The target is an actinomycete protein annotated as containing an intein C-terminal splicing domain, and the sequence here may be just one domain of it. Its site combines a helical surface with neighboring strands and loops, and the binder is a helical miniprotein of 87 residues. All structures and binding outcomes here come from a model, and none has been measured.

Target sequence: MTVDAVHTYYVLAGDTPILVHNCGVAPNVTESGLDHSFDRHAQQWFGGQPTRAANMAEWRSIIERAAGSSKVIPWSSGSAKTWAYVSRIDGKWFVAQFDRATGDLVTAFVPNNGQISAMLRLMGQ

Starting binder sequence: SEVREILSDMRRVAAVAEAEGLRNGAAYVRDLVRGYLEDVDNPRFDFEDFADNTIGFLEEVVTPEVKKNPEFRRLLRRIKRKIKRLQ

Folding the sequences together gives this model.
């Protein structure tokens, strides 16, 4: 497991977001995370009935871009504690979630209007 | 629907949080409620995602003081029971 860079992201002090710098676990785009997120959420991005043959390469590329370029916030999913990497890609919001302990991709999705509003608020916006 | 009932309970959670002085937490919850209300009639509504985000999110954005509040605990138990019925 590689800690490659000082990383800025938001944490909650109470319910108040604060921006911190630390050496975090690097995001790791695992095959199982890609498969899970594609099955659940690729239709949100591509529309219609996306297929692995036609769409997985782009799905992976979008997630990899989000892992490298987005604003980062805490966003738990069920029992999984994650960092959510929030990006604007091709005029749409996109979120990739990575496990805080392992860095493994948990899921990725297109947030609904309320989700993105809450995420922006967590970033002071 | 059961989703709409859960969202109504979450709005009450936001009111409890606000009464405890947790204005940001209340706002986060209200944002989430609005988004799911807009999406609830979508034929592709992801019930498992809704269930997962509801519990995890509520616990992430509130403080120990709110978590100890009897009305919050009552509402959270009610939300969890209703979510279990969805699954």
């Amino acid at each position: 497991m590689t800690v490659d860079a000082v990383h800025t992201y938001y944490v909650l002090a109470g319910d108040t977001p604060i921006l911190v710098h630390n050496c975090g676990v690097a995001p790791n785009v695992t095959e199982s995370g890609l498969d899970h997120s594609f099955d659940r959420h690729a239709q949100q991005w591509f529309g219609g009935q996306p297929t692995r043959a036609a769409n997985m390469a782009e799905w992976r590329s979008i997630i990899e871009r989000a892992a490298g370029s987005s604003k980062v916030i805490p966003w738990s999913s069920g029992s999984a504690k994650t960092w959510a990497y929030v990006s604007r890609i091709d005029g749409k919001w996109f979120v990739a979630q990575f496990d805080r302990a392992t860095g493994d991709l948990v899921t990725a999705f297109v947030p609904n209007n309320g989700q993105i509003s809450a995420m922006l608020r967590l970033m002071g916006q | 629907s059961e989703v709409r009932e859960i969202l109504s309970d979450m709005r009450r959670v936001a009111a409890v949080a606000e009464a405890e002085g947790l204005r940001n937490g209340a706002a986060y919850v209200r944002d989430l409620v609005r988004g799911y209300l807009e999406d609830v009639d979508n034929p592709r509504f992801d019930f498992e995602d809704f269930a997962d985000n509801t519990i995890g999110f509520l616990e992430e954005v509130v403080t120990p003081e709110v978590k100890k509040n009897p009305e919050f605990r009552r509402l959270l138990r009610r939300i969890k029971r209703k979510i279990k019925r969805l699954q």

On the target, Trp75 lies on a strand near a helix bearing Gln115, Ala118, Arg121 and Leu122. Asp15 sits in a loop, and Arg40 in another helix. The binder meets this surface with its second and third helices and nearby loops. Each round makes replacements in the current lead, the best binder so far, and is judged against it.

What happens when the starting binder takes Asn24Lys and Tyr36Leu? Predicted affinity is lower, and the pair is dropped. Both sit in the second helix. Asn24 hydrogen bonds to the backbone of the target's Asp15; lysine keeps only the bond made by its own backbone and rests against the target's Leu12. Leucine cannot reproduce the hydrogen bond from Tyr36 to the target's Gln115. Either loss could contribute.

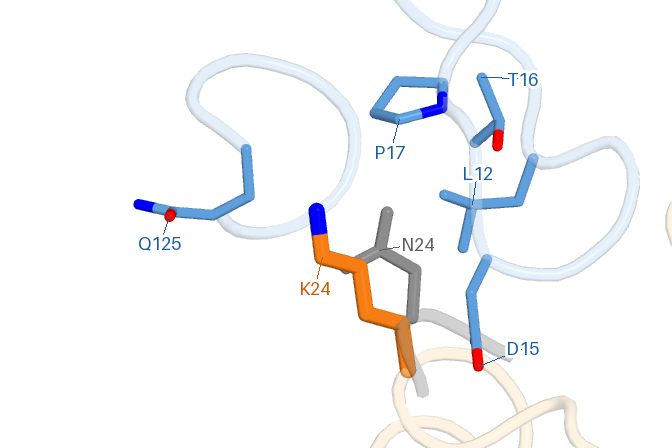
Asn24Lys near the target's Leu12, Asp15 and Pro17, with the old side chain gray, the new one orange and target residues blue. These views use one predicted model apiece and draw its polar contacts as dashes; the description keeps to bonds found in a majority of the models.

How does Asn24Leu fare on its own? It is predicted to be deleterious. Leucine packs against the target's Asp15, Pro17 and Arg121 but, like lysine, gives up the side-chain hydrogen bond to the Asp15 backbone. This suggests that a short amide suits the spot better than added packing does.

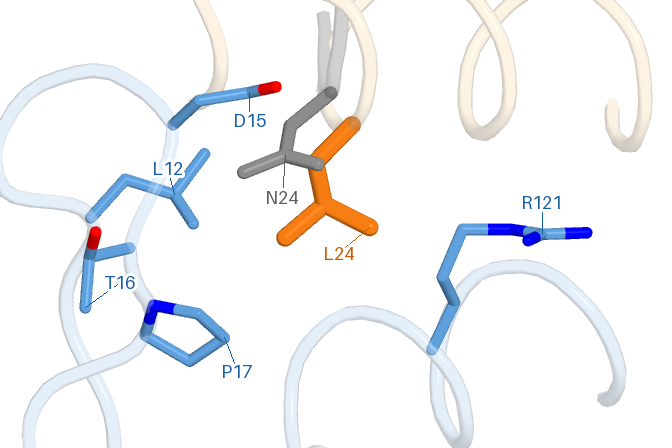
Asn24Leu with the target's Asp15, Pro17 and Arg121.

What comes of combining Asp31Ser and Asp46Asn? The variant is expected to be a much weaker binder, and the model cannot place it reliably on the target. Asp31, in the second helix, forms a salt bridge with the target's Arg121, while Asp46, in a loop, forms one with its Arg40. Removing these negative charges plausibly explains the result, though their shares cannot be separated.

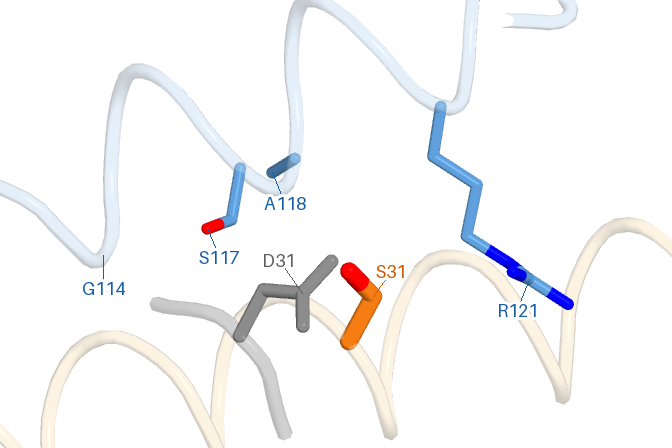
Asp31Ser with the target's Ser117, Ala118 and Arg121.

In the third helix, what does Glu60Phe do? It is favored by the calculation and enters the current lead. Glutamate hydrogen bonds to the target's Ser76 and pairs with its Arg100. Phenylalanine gives up both, keeps the packing on the target's Pro74 and reaches Leu122. Covering these nonpolar side chains appears to be worth more than the polar contacts, for which water competes.

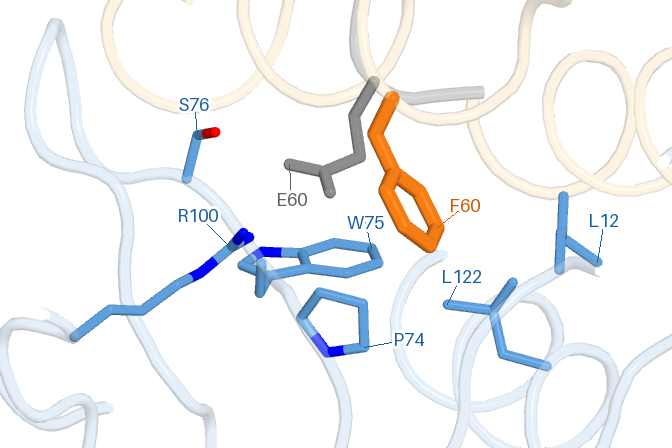
Glu60Phe with the target's Pro74, Ser76, Arg100 and Leu122.

How does the binder respond to Leu22Ser with Val61Leu? Predicted affinity is far lower. Leu22, in the loop before the second helix, lies against the target's Asp15, whereas serine finds no lasting contact. The backbone hydrogen bonds from the binder's Asn24 and Gly25 to Asp15 also disappear. In the third helix, Val61 packs on the target's Leu12, but leucine only grazes Leu122. A loosened hold on the Asp15 region may be responsible, through either replacement or both.

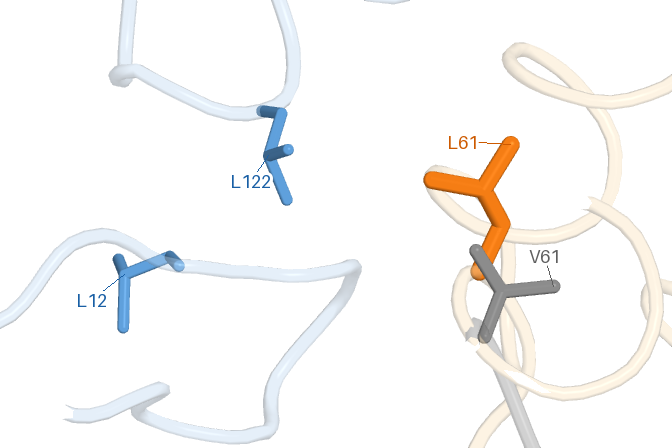
Val61Leu with the target's Leu12 and Leu122.

What is the effect of Phe57Asn, also in the third helix? It is predicted to be strongly advantageous and joins the current lead. Phenylalanine simply packs on the target's Trp75. Asparagine retains that contact and adds a hydrogen bond to the backbone of the target's Ser76. The likely lesson is that a small amide can satisfy an exposed strand backbone, which a phenyl ring cannot do.

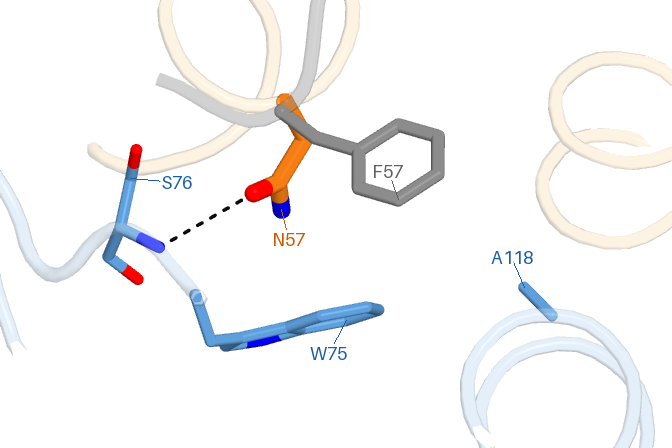
Phe57Asn with the target's Trp75 and Ser76.

What do Gly25His and Tyr28Asp do together in the second helix? They are heavily disfavored by the calculation, which finds no dependable binding arrangement. In the current lead, the Gly25 backbone hydrogen bonds to the target's Asp15, and Tyr28 packs among its Trp75, Ala118 and Leu122. Histidine might crowd the former contact, and aspartate might undo the latter.

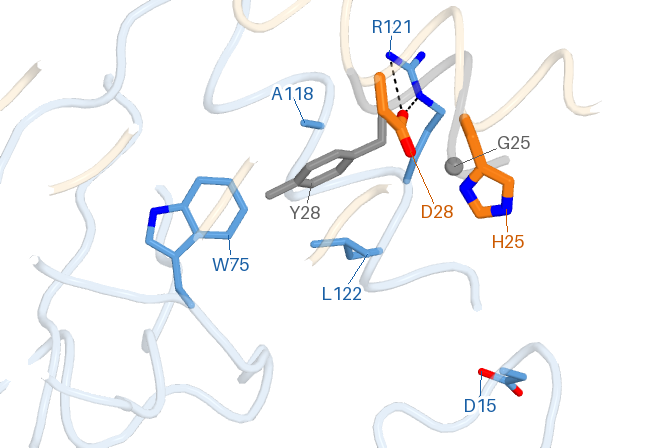
Gly25His and Tyr28Asp with the target's Asp15, Trp75, Ala118 and Leu122.

And what about Tyr28Asp alone? This too is expected to be a much weaker binder, again without a reliable placement. Losing the tyrosine is therefore sufficient, and the effect of Gly25His remains unknown. A short, charged side chain probably cannot fill the space between the target's Trp75, Ala118 and Leu122, and would be costly to bury there.

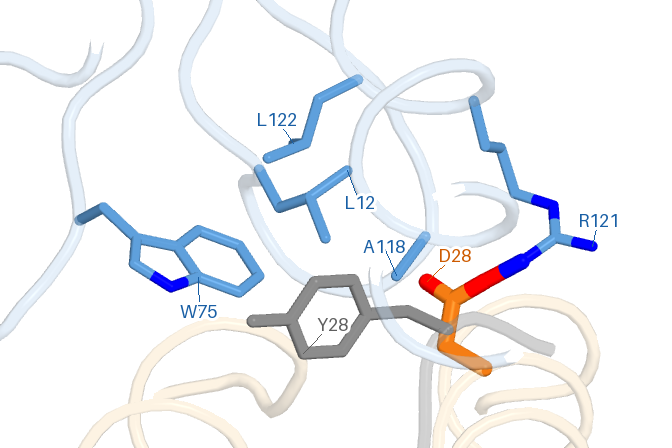
Tyr28Asp with the target's Trp75, Ala118 and Leu122.

Where do Asn53Gln and Phe60Asp leave the binder? Together they are predicted to be neutral, so the current lead stays. Position 53, in the third helix, trades a hydrogen bond to the backbone of the target's Gly78 for bonds to its Trp75 and Gln115. Aspartate at 60 gives up the ring's packing on the target's Pro74, Trp75 and Leu122, only brushing Pro74 and Arg100. A gain at 53 may offset a loss at 60, but neither is tested separately.

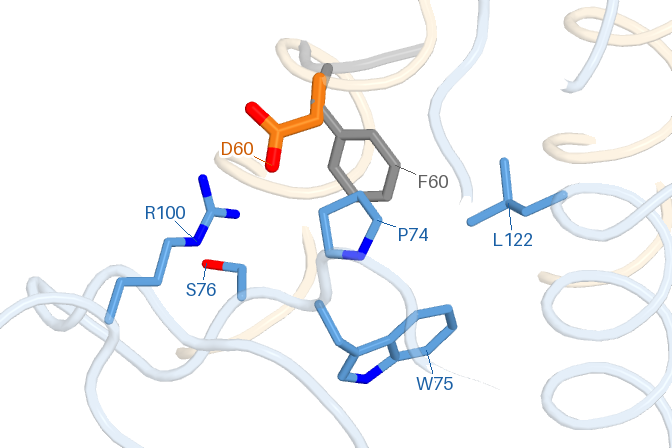
Phe60Asp with the target's Pro74, Trp75, Arg100 and Leu122.

What follows from Leu22His with Tyr36Gln? The pair is predicted to be deleterious. Histidine only skims the target's Gly14 and Asp15, where leucine packs against Asp15, and the binder's Val61 loses touch with the target's Leu12. At 36, tyrosine and glutamine alike make only marginal contact with the target's Asn112 and Gln115. The visible losses lie around the Asp15 loop, but position 36 may also contribute.

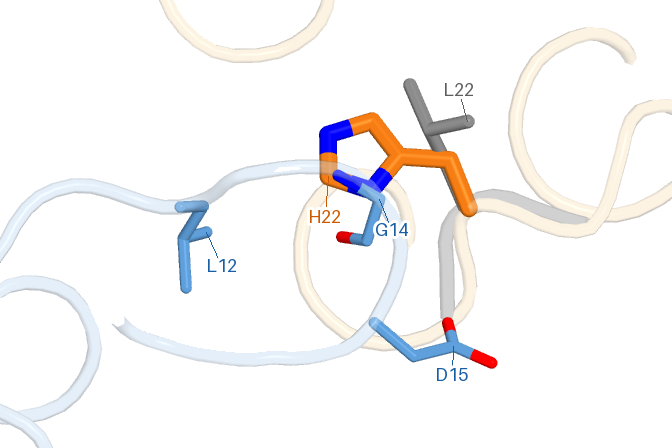
Leu22His with the target's Leu12, Gly14 and Asp15.

What does Tyr36Leu do by itself? Predicted affinity drops sharply. Tyrosine's glancing contact with the target's Asn112 and Gln115 vanishes, as does the packing of the binder's Thr63 on the target's Gly14. These small changes do not explain so large an effect. The ring may help support the binder's own structure.

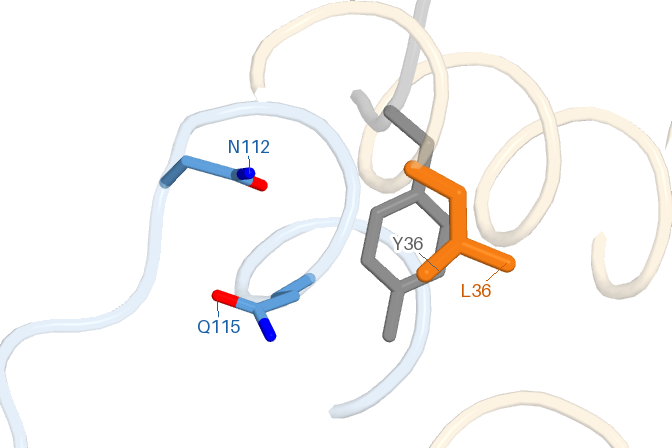
Tyr36Leu with the target's Asn112 and Gln115.

How do Ala27Gly and Asn53Glu perform as a pair? They are predicted to be beneficial, and both pass into the current lead. Glycine, in the second helix, loses most of alanine's contact with the target's Arg121. Glutamate leaves the target's Gly78 to hydrogen bond with Trp75 and Gln115, and also packs on Trp75. Elsewhere, the binder's Asp39 bonds to the target's Asn112, and its Asp49 engages the target's Arg40 and His41. The longer reach at 53 is a plausible cause, although the credit belongs to the pair.

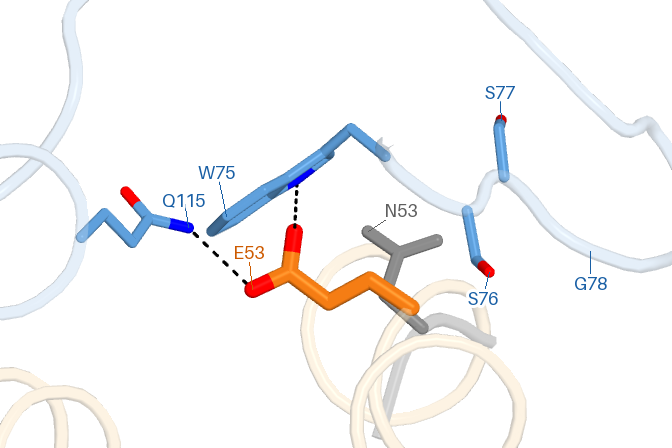
Asn53Glu with the target's Trp75, Gly78 and Gln115.

What is the result of Asp31Glu and Arg34Lys, which both preserve charge in the second helix? The variant is expected to be a weaker binder. Glutamate keeps the salt bridge to the target's Arg121 and the packing on Ser117 and Ala118. Lysine, however, loses arginine's hydrogen bond to the target's Ser117, and the binder's Asp39 lets go of the target's Asn112. Matching charge seems insufficient where reach and shape matter, though neither replacement is isolated.

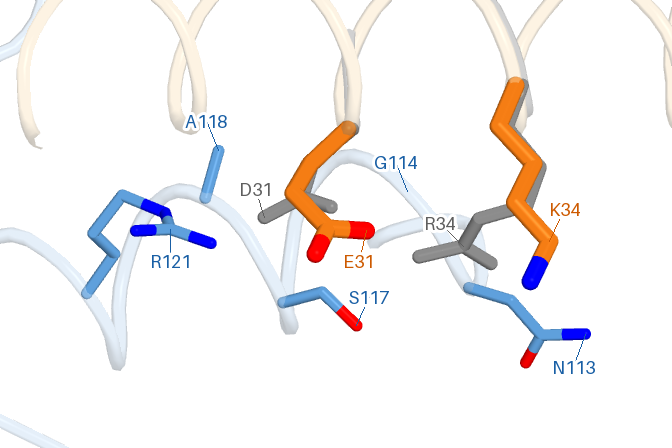
Asp31Glu and Arg34Lys with the target's Ser117, Ala118 and Arg121.

Back at position 36, what does Tyr36Lys bring? It is predicted to be severely damaging. Lysine just brushes the target's Gln115, while the binder's Leu32, Glu38 and Asp39 lose their contacts with the target's Gln115, Asn113 and Asn112, respectively. New contacts elsewhere apparently do not compensate. Since both leucine and lysine fare poorly, tyrosine may hold this stretch in position despite making little contact itself.

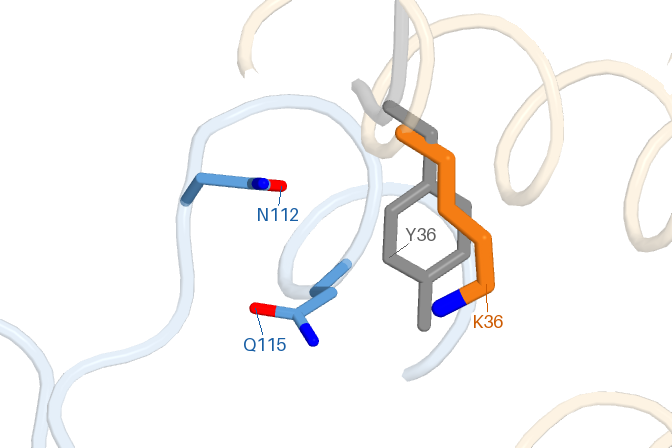
Tyr36Lys with the target's Asn112 and Gln115.

What changes with Arg23His, at the start of the second helix? Predicted affinity is about the same, and the current lead is retained. Both residues hydrogen bond to the target's Asp15 through their backbone, which probably explains why the side chain matters little.

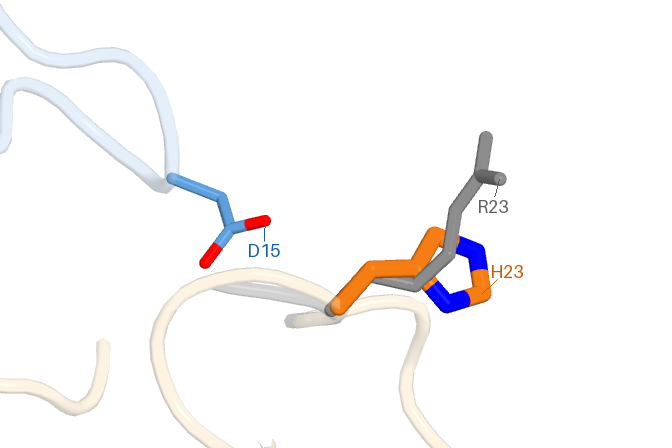
Arg23His with the target's Asp15.

What happens with Glu53Lys and Gly56Val in the third helix? The combination is predicted to be tolerated, with no gain, and is not kept. Lysine gives up the hydrogen bonds to the target's Trp75 and Gln115 but packs on Trp75 and Phe109. Valine packs on the target's Ser76, which glycine scarcely reaches. Packing may be making up for lost hydrogen bonds, so negative charge at 53 looks dispensable, at least alongside Val56.

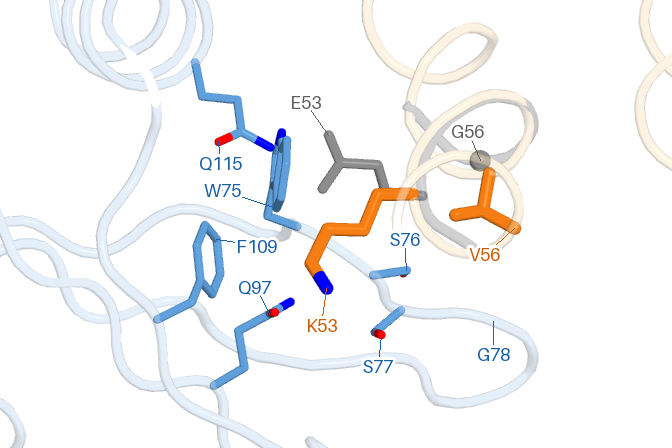
Glu53Lys and Gly56Val with the target's Trp75, Ser76, Phe109 and Gln115.

How does the binder take Asn57Asp? It is strongly disfavored by the calculation. Aspartate keeps neither the packing on the target's Trp75 nor the hydrogen bond to the Ser76 backbone, and the binder's Leu32 also leaves Trp75. Aspartate resembles asparagine in shape but cannot donate a hydrogen bond. Its charge is probably unwelcome too, since phenylalanine stays against Trp75 without any such bond.

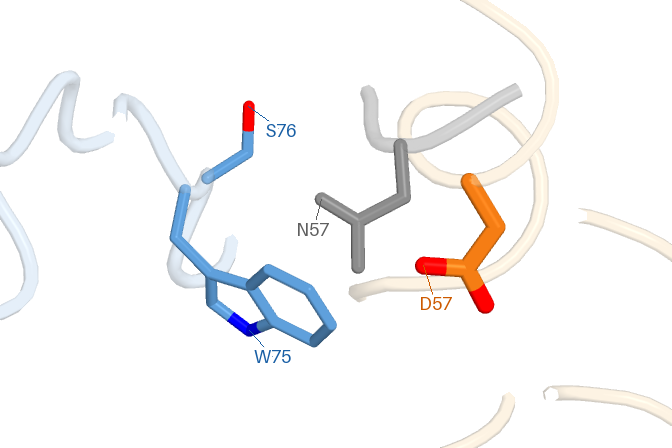
Asn57Asp with the target's Trp75 and Ser76.

What is the effect of Glu48Gln, in the third helix? It is predicted to be neutral and is not carried forward. Glutamine loses the salt bridge to the target's Arg40 and makes only faint contact with it. The binder's Asp46 and Asp49 also pair with Arg40, which may make this charge redundant.

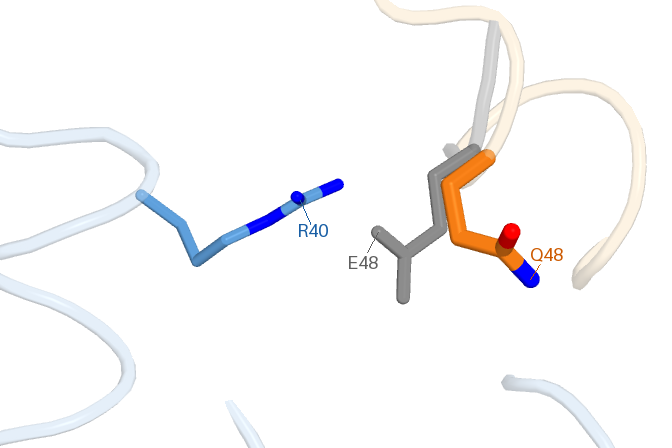
Glu48Gln with the target's Arg40.

The best design overall carries Ala27Gly, Asn53Glu, Phe57Asn and Glu60Phe. It is expected to be a much stronger binder than the starting design, and its interface is modelled with confidence.

Final binder sequence: SEVREILSDMRRVAAVAEAEGLRNGAGYVRDLVRGYLEDVDNPRFDFEDFADETIGNLEFVVTPEVKKNPEFRRLLRRIKRKIKRLQ

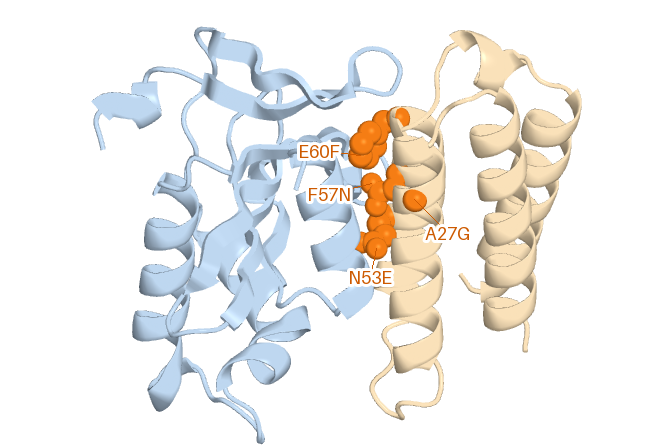
The final complex, with the target pale blue, the binder pale orange and side chains that differ from the start as orange spheres.

What does this target want from a binder? The predictions favor nonpolar cover around its Pro74, Trp75, Ala118 and Leu122, supplied by the binder's Tyr28, Leu32 and Phe60. Beside that patch they favor a neutral amide at 57 that bonds to the target's Ser76 backbone. A long side chain reaching the target's Trp75 appears to suit position 53, though that evidence comes only from paired replacements.

Around this center, the predictions favor keeping Asn24 and the backbone of binder residues 23 to 25 against the target's Asp15, with Leu22 and Val61 packing nearby. They also favor retaining Tyr36, Arg34 by the target's Ser117, and acidic residues facing its Arg121 and Arg40. The side chain at 23 and the charge at 48 appear more negotiable. The clearest things to avoid, by these predictions, are aspartate at 28 or 57, leucine or lysine at 36, leucine at 24, and removing the charges at 31 and 46 together.